The target was an acyl carrier protein from Streptomyces.

Target sequence: MQSVVDLIQLANLRLGTELTAHDAERELAEVPCWDSVHLLRLVGLLEAELGRPVPVAEVLEARTLDEIWTAASGAVSNASASRAASDTAVSGAASDTAVSAAVPA

Starting binder sequence: NKLKKKLKRKKRRARYRETFRRIRRWGYDKIFLLLLTGYVMRRARSAGNKEIFERLEKIREKILNEVTSEEDEMDAYDEIMDLLDELN

Backbone model:
């Protein structure tokens, strides 16, 4: 995952959104069909894709997809100095947003 | 000192409330809180932190049974995010 365009493709594939690259800088409040559940599920997908925890508070504060990507990708530099390999295995797999958190089940 | 810690926590709480007010406008706010609680509970379990896990269980019950107003929802969000910060 190298850019917000890759993030958009992941969201479309996993969340069923219909986003384009033009939506990267768009206010999420103005994106049709975007809701709070999408935001939280995207956190889990990012952690699985990046193989590490993301700064959730900053991701939730983001107003655009580009800001979400910047927050999630910026955390990579924080983790590089420590041996993060063990952290990646644990937290990346734990972000199962669709299955265990399903309200109707 | 204690005063500096209290001001830092208050400032962080204000940021959390501002964020949650924006999220609420998208709807599904109670569902969002339940899912967020579950996420942080999984983080607590992975860290082996039973104390935080049990505190989140109580928050989940409060969300299901007692939370009815915007203020209650903001308080729940603040508590969940404070606990996530303790895990990080």
């Amino acid at each position: 995952m190298q850019s917000v365009v890759d993030l958009i493709q992941l969201a479309n594939l996993r969340l069923g959104t219909e986003l384009t690259a033009h939506d990267a800088e768009r206010e999420l409040a103005e994106v049709p069909c975007w809701d709070s559940v999408h935001l939280l599920r995207l956190v889990g997908l990012l952690e699985a894709e990046l193989g590490r925890p993301v700064p959730v508070a900053e991701v939730l504060e983001a107003r655009t997809l580009d800001e979400i990507w910047t927050a999630a990708s910026g955390a990579v530099s924080n983790a590089s100095a420590s041996r993060a390999a063990s952290d990646t295995a644990v937290s990346g797999a734990a972000s199962d947003t669709a299955v265990s958190a399903a309200v109707p089940a | 000192n204690k005063l500096k810690k209290k001001l830092k926590r208050k400032k962080r709480r204000a940021r959390y409330r501002e964020t949650f007010r924006r999220i609420r406008r998208w709807g599904y706010d109670k569902i969002f809180l339940l899912l967020l609680t579950g996420y942080v509970m999984r983080r607590a379990r992975s860290a082996g932190n039973k104390e935080i896990f049990e505190r989140l269980e109580k928050i989940r019950e409060k969300i299901l049974n007692e939370v009815t107003s915007e203020e209650d929802e903001m308080d729940a969000y603040d508590e969940i995010m404070d606990l996530l910060d303790e895990l990080n």

All structures and binding effects described here came from a prediction model, and none from a laboratory measurement.

## Tyr39→Trp

The Tyr39→Trp mutant was predicted to bind less avidly than the parent sequence, at this point the starting binder. In the binder's second helix, Tyr39 lay against target Val43, Glu47 and Val56 and hydrogen-bonded to Glu47. Tryptophan still touched Glu47 and Val56 but lost Val43 and the hydrogen bond, suggesting that tyrosine's shape and hydroxyl suited the site. Binder Arg43 gained a salt bridge to target Glu47, while binder Arg22 lost a hydrogen bond to the backbone of target Ala62. Tyrosine stayed.

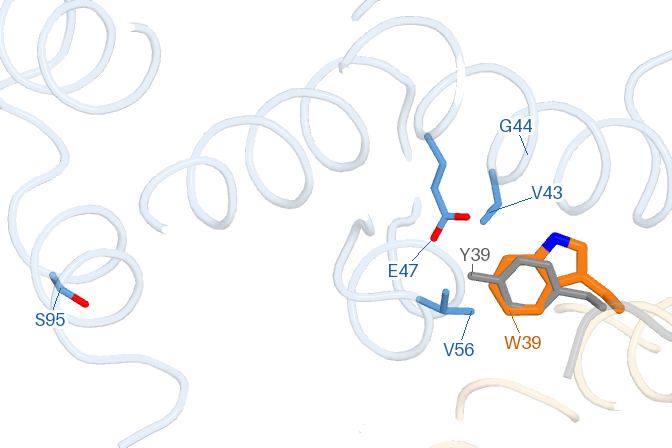
Tyr39→Trp near target Val43, Glu47 and Val56, with the old side chain gray, the new one orange and target residues blue. These views use one predicted model apiece and draw its polar contacts as dashes; the description keeps to bonds found in a majority of the models.

## Thr19→Gln

For Thr19→Gln, the model indicated impaired binding. Thr19, in the binder's first helix, rested on target Leu60 and Glu61. Glutamine kept Glu61 and hydrogen-bonded to the backbone of target Ala57, and binder Arg15 gained a salt bridge to target Glu58. These polar additions apparently did not repay the lost nonpolar contact with Leu60, and the change was dropped.

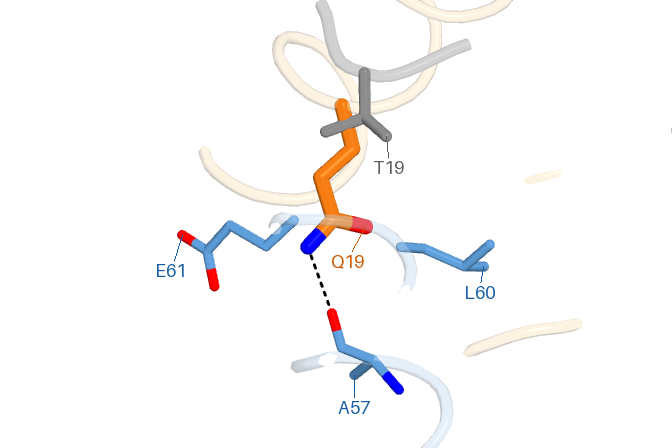
Thr19→Gln beside target Ala57, Leu60 and Glu61.

## Tyr77→Val

When Tyr77→Val was assessed, predicted binding was far weaker than for the parent sequence. Tyr77 reached from the binder's fourth helix to target Leu60. With valine, the model could not place the binder reliably, so there were no new contacts to read. The short side chain may have failed to span the gap or to support the binder's own fold. Tyrosine was retained.

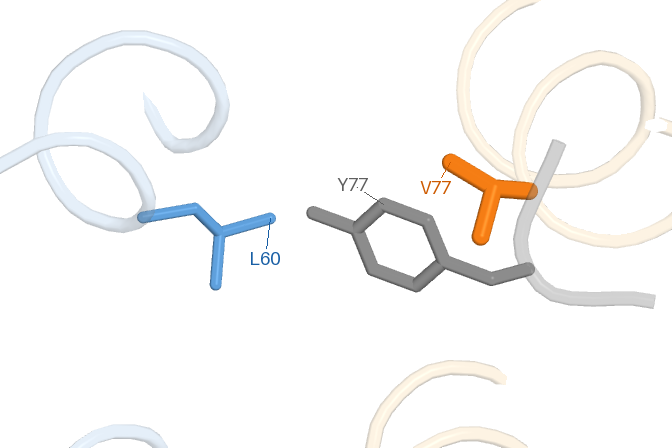
Tyr77→Val with target Leu60.

## Leu36→Asp

Leu36→Asp weakened modelled binding sharply and was discarded. Leu36, in the binder's second helix, made a hydrophobic contact with target Leu40, whereas the mutant yielded no trustworthy arrangement of the complex. Burying a carboxylate against leucine means giving up water with no polar partner in return, which was a plausible cause.

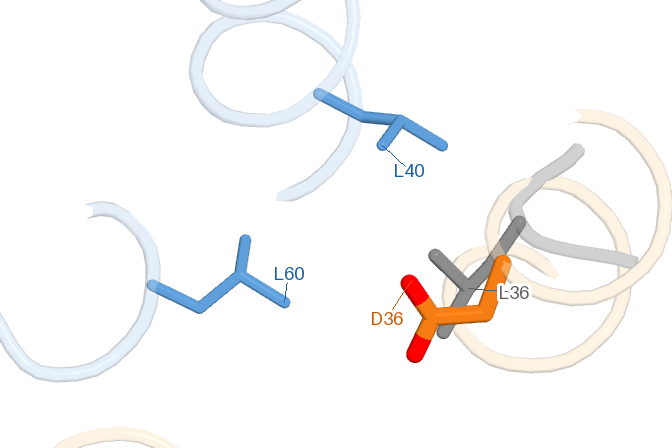
Leu36→Asp laid onto the parent's pose, with target Leu40 and Leu60.

## Arg15→Phe

The Arg15→Phe mutant was expected to hold the target less tightly than the parent sequence. Arg15, in the binder's first helix, both lay along target Glu61 and formed a salt bridge with it. Phenylalanine preserved the contact but could not pair with the carboxylate. The charge therefore seemed to matter, and arginine stayed.

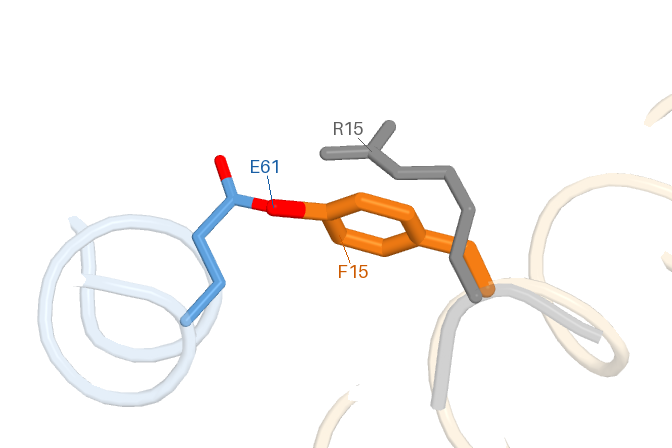
Arg15→Phe next to target Glu61.

## Gly38→Glu

The prediction for Gly38→Glu was improved binding, and this mutant became the parent sequence. Neither residue made a lasting contact with the target from this position in the binder's second helix. Binder Arg22 even lost its hydrogen bond to the backbone of target Ala62, so the contacts did not explain the gain. Glutamate favors helices more than glycine does and may have steadied this one.

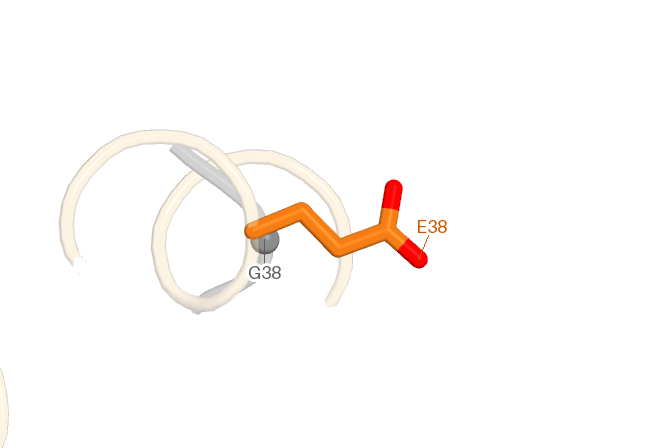
Gly38→Glu, with no target residue near enough to be drawn.

## Leu36→Met

On assessment, the Leu36→Met mutant bound less strongly in the model than the new parent sequence. Methionine kept the contact that binder Leu36 had made with target Leu40 and also reached target Val56 and Leu60. Touching more residues was evidently not enough. Leucine, which was kept, may have fitted better, being hydrophobic like methionine but shorter and less flexible.

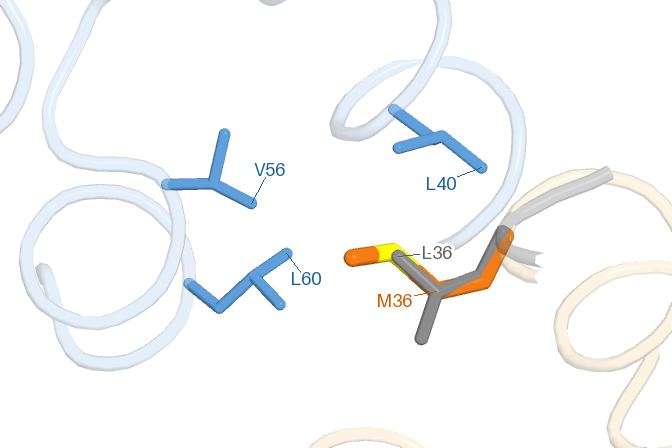
Leu36→Met among target Leu40, Val56 and Leu60.

## Arg22→Trp

The computed effect of Arg22→Trp was to weaken binding greatly. From the binder's first helix, Arg22 hydrogen-bonded to the backbone of target Glu61 and leaned on Arg63 in the loop beyond. Tryptophan retained only the Arg63 contact. Its rigid ring probably could not present a donor to the backbone carbonyl as the long arginine side chain had. The change was rejected.

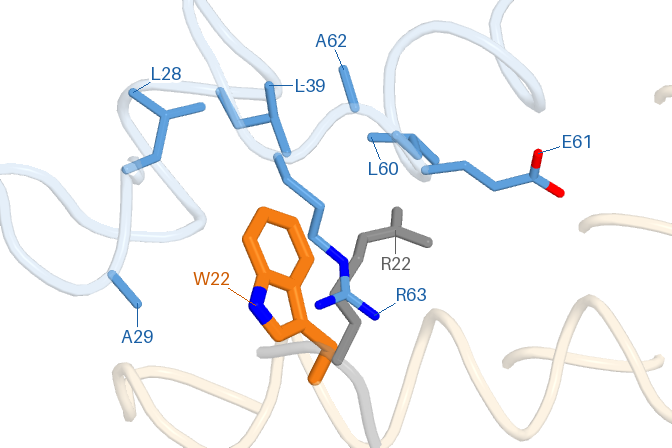
Arg22→Trp near target Leu60, Glu61, Ala62 and Arg63.

## Leu36→Tyr

The Leu36→Tyr mutant was predicted to bind far less avidly than the parent sequence. In place of the complex with binder Leu36 against target Leu40, the model gave no dependable structure. Taken with aspartate and methionine, this suggested a snug nonpolar site that tolerated a flexible substitute poorly and a charge or bulky ring worse still. Leucine remained.

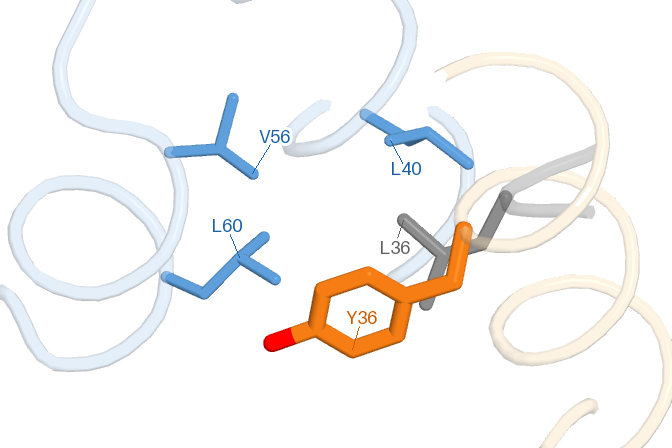
Leu36→Tyr laid onto the parent's pose, with target Leu40, Val56 and Leu60.

## Trp26→Tyr

Modelling of Trp26→Tyr showed improved binding, and the change was carried forward alongside Glu38. Near the end of the binder's first helix, Trp26 nestled among target Leu28, Ala29, Trp34, Asp35, Ser36 and Leu39, and tyrosine touched the same residues. The differences lay elsewhere. Binder Ile23 gained contact with target Leu39, binder Tyr28 gained a backbone hydrogen bond to target Ser36, and binder Arg43 left target Pro53. The smaller ring may have let the adjoining loop settle more closely.

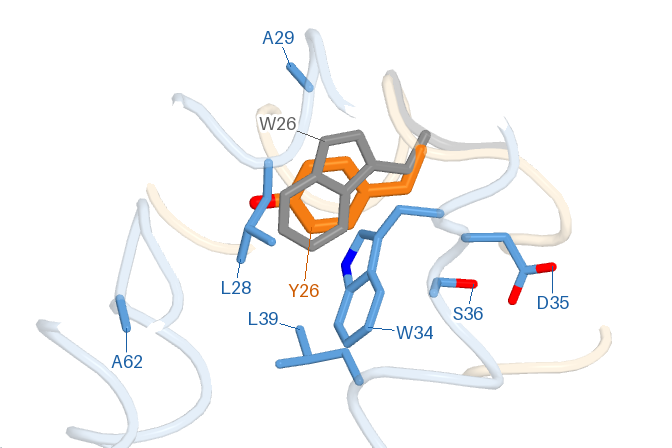
Trp26→Tyr among target Leu28, Ala29, Trp34, Asp35, Ser36 and Leu39, with the old binder laid onto the new pose.

## Leu35→Val

When Leu35→Val was evaluated, computed binding fell far below that of the parent sequence. Leu35, in the binder's second helix, sat against target Val37. Valine touched target Leu40 instead, and binder Tyr26 lost contact with target Leu39. Valine is shorter and branches close to the backbone, so it probably lacked the reach and may also have suited the helix less well. Leucine was kept.

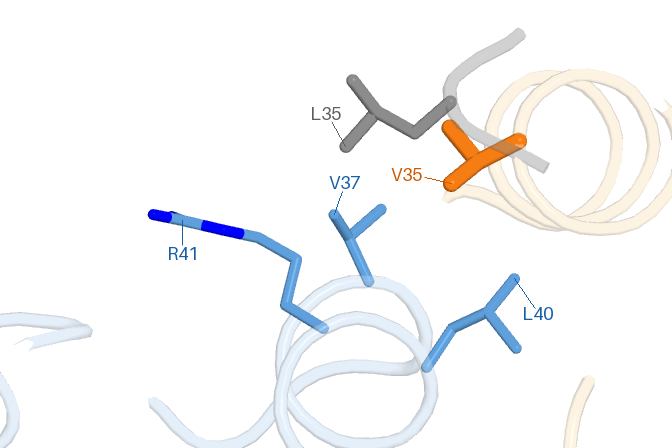
Leu35→Val with target Val37, Leu40 and Arg41.

## Asp29→Pro

What Asp29→Pro did to predicted binding was strengthen it, and the mutant became the parent sequence. Asp29, at the start of the binder's second helix, only grazed target Ser36, and proline had no consistent target contact, so the contacts offered no explanation. Proline is often well suited to the first turn of a helix, and here it may have stiffened the junction with the target-binding loop just before it.

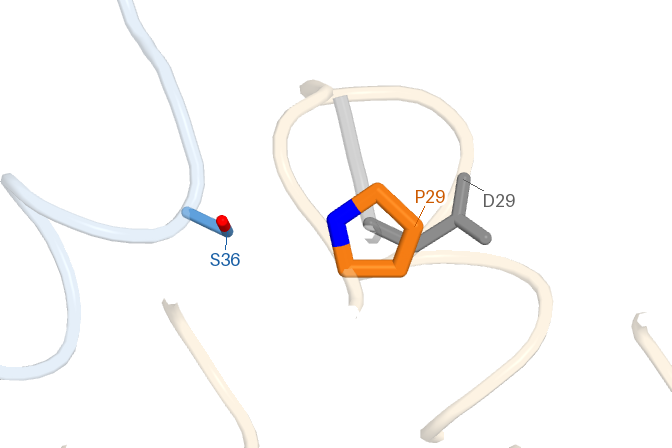
Asp29→Pro near target Ser36.

## Leu84→Asn

The Leu84→Asn mutant was expected to bind about as well as the parent sequence. Leu84, late in the binder's fourth helix, rested on target Val56, which asparagine merely brushed. Since a polar replacement made little difference, this hydrophobic contact seemed to contribute little. With nothing gained, leucine stayed.

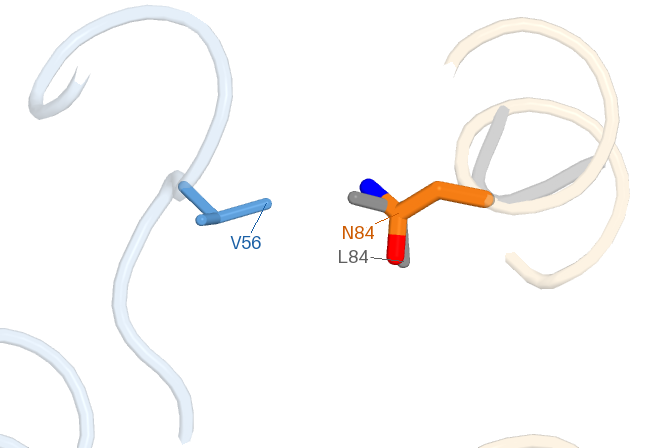
Leu84→Asn beside target Val56, with the old binder laid onto the new pose.

## Tyr26→Glu

For Tyr26→Glu, the model reported impaired binding. Glutamate hydrogen-bonded to target Ser36, including its backbone, but lost the ring's contacts with target Leu28, Ala29, Trp34 and Leu39 and put a negative charge near target Asp35. The binder shifted, its Ile23 moving from target Leu39 to Ser36. Binder Gly27 also lost its backbone hydrogen bond to Ser36, and binder Tyr28 lost contact with Asp35. Lost packing and charge repulsion probably outweighed the new bonds, and tyrosine was retained.

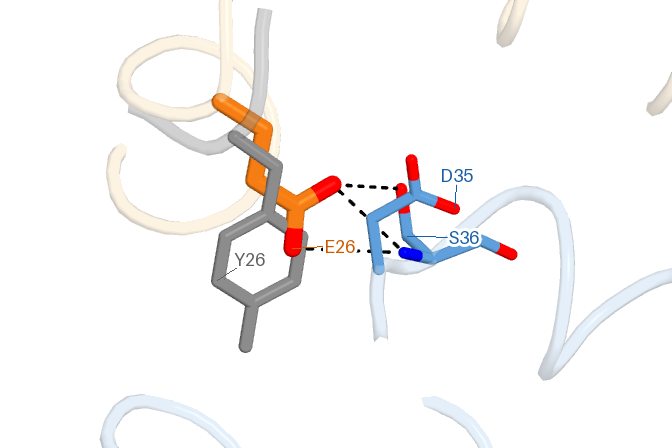
Tyr26→Glu with target Asp35 and Ser36, the old binder laid onto the new pose.

## Gly27→Ala

Assessed against the parent sequence, Gly27→Ala gave much weaker predicted binding. Gly27, in the loop between the binder's first two helices, hydrogen-bonded through its backbone to target Ser36. Alanine scarcely met that serine, and binder Tyr28 lost its own backbone bond to it. Binder Tyr26 also parted from target Trp34, and binder Leu35 from target Leu40. The turn probably needed glycine's backbone freedom or had no room for a methyl group, so the change was discarded.

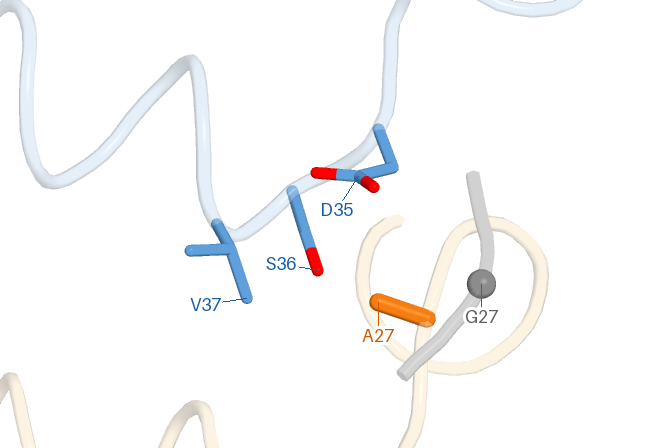
Gly27→Ala beside target Asp35, Ser36 and Val37.

## Phe53→Leu

Phe53→Leu left modelled binding essentially as it was. Neither side chain engaged the target consistently from this position in the binder's third helix. Exchanging one hydrophobic residue for another away from the main interface appeared to be tolerated, but the parent sequence went forward unchanged.

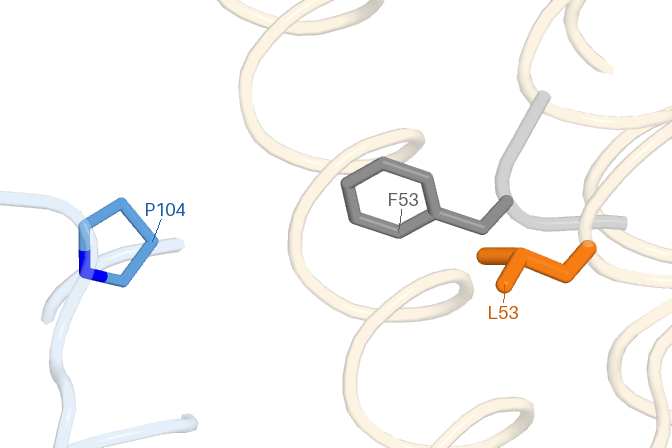
Phe53→Leu with target Pro104.

## Tyr26→Trp

The Tyr26→Trp mutant, which restored the original residue in a binder now carrying Pro29, was predicted to bind much less avidly than the parent sequence. Both rings touched target Leu28, Ala29, Trp34, Asp35, Ser36 and Leu39. Binder Ile23 gained contact with Ser36, but binder Tyr28 lost the backbone hydrogen bond to Ser36 that had appeared with Tyr26. This supported the inference that the smaller ring let the loop seat better, and tyrosine stayed.

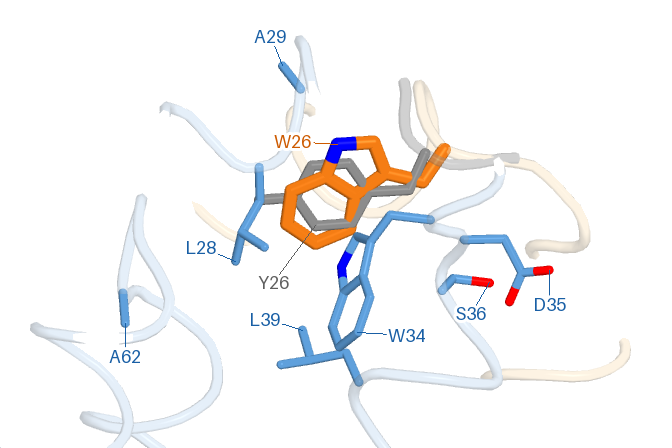
Tyr26→Trp among target Leu28, Ala29, Trp34, Asp35, Ser36 and Leu39.

## Phe32→Ile

The prediction for Phe32→Ile was severely impaired binding. Phe32, in the binder's second helix, spanned target Ser36, Leu40 and Leu60, whereas isoleucine fell short of Leu60. Binder Ile23 and Tyr26 gained backbone hydrogen bonds to Ser36 but both lost target Leu39, and binder Gly27 lost its bond to Ser36. Binder Arg43 gained a salt bridge to target Glu47. The phenyl ring had apparently held the hydrophobic center in place, a role the new polar contacts could not fill. The change was dropped.

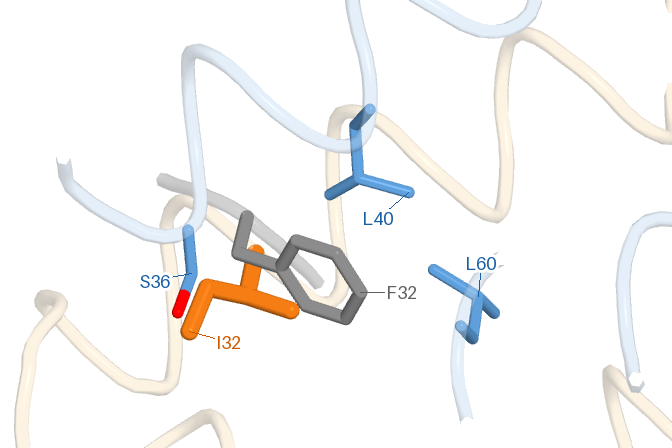
Phe32→Ile with target Ser36, Leu40 and Leu60.

## The resulting design

The best design combined Gly38→Glu, Trp26→Tyr and Asp29→Pro. Its interface was modelled with confidence, and it was predicted to bind far better than the starting binder.

Final binder sequence: NKLKKKLKRKKRRARYRETFRRIRRYGYPKIFLLLLTEYVMRRARSAGNKEIFERLEKIREKILNEVTSEEDEMDAYDEIMDLLDELN

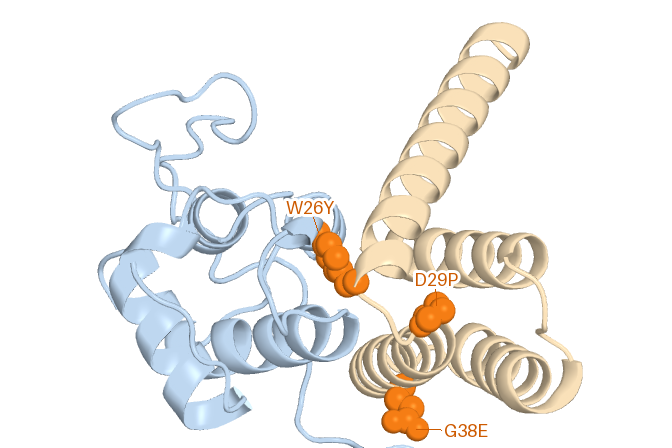
The whole final complex, with the target pale blue, the binder pale orange and the side chains that differ from the start shown as orange spheres.

## What the target wanted

The predictions favored closely fitted side chains over the target's hydrophobic patch of Val37, Leu39, Leu40 and Leu60. In the binder, this meant phenylalanine at 32, leucines at 35 and 36, threonine at 19 and a large ring at 77. Binder Ile23, Ile31 and Met81 also contacted the patch but were never varied, while Leu84 seemed dispensable.

Around target Asp35 and Ser36, the model preferred tyrosine at binder position 26 and glycine at 27, with the loop backbone bonded to Ser36. It also favored specific polar partners: binder Arg15 for the charge of target Glu61, binder Arg22 for that residue's backbone, and binder Tyr39 for target Glu47. Binder Pro29 and Glu38 helped without steady target contact, perhaps by stabilizing the second helix.

The predictions argued against shortening the central hydrophobic side chains, enlarging the rings at binder positions 26 and 39, adding a side chain at 27, or placing an acid against target Leu40 or near target Asp35. Extra hydrogen bonds and salt bridges generally did not make up for lost packing.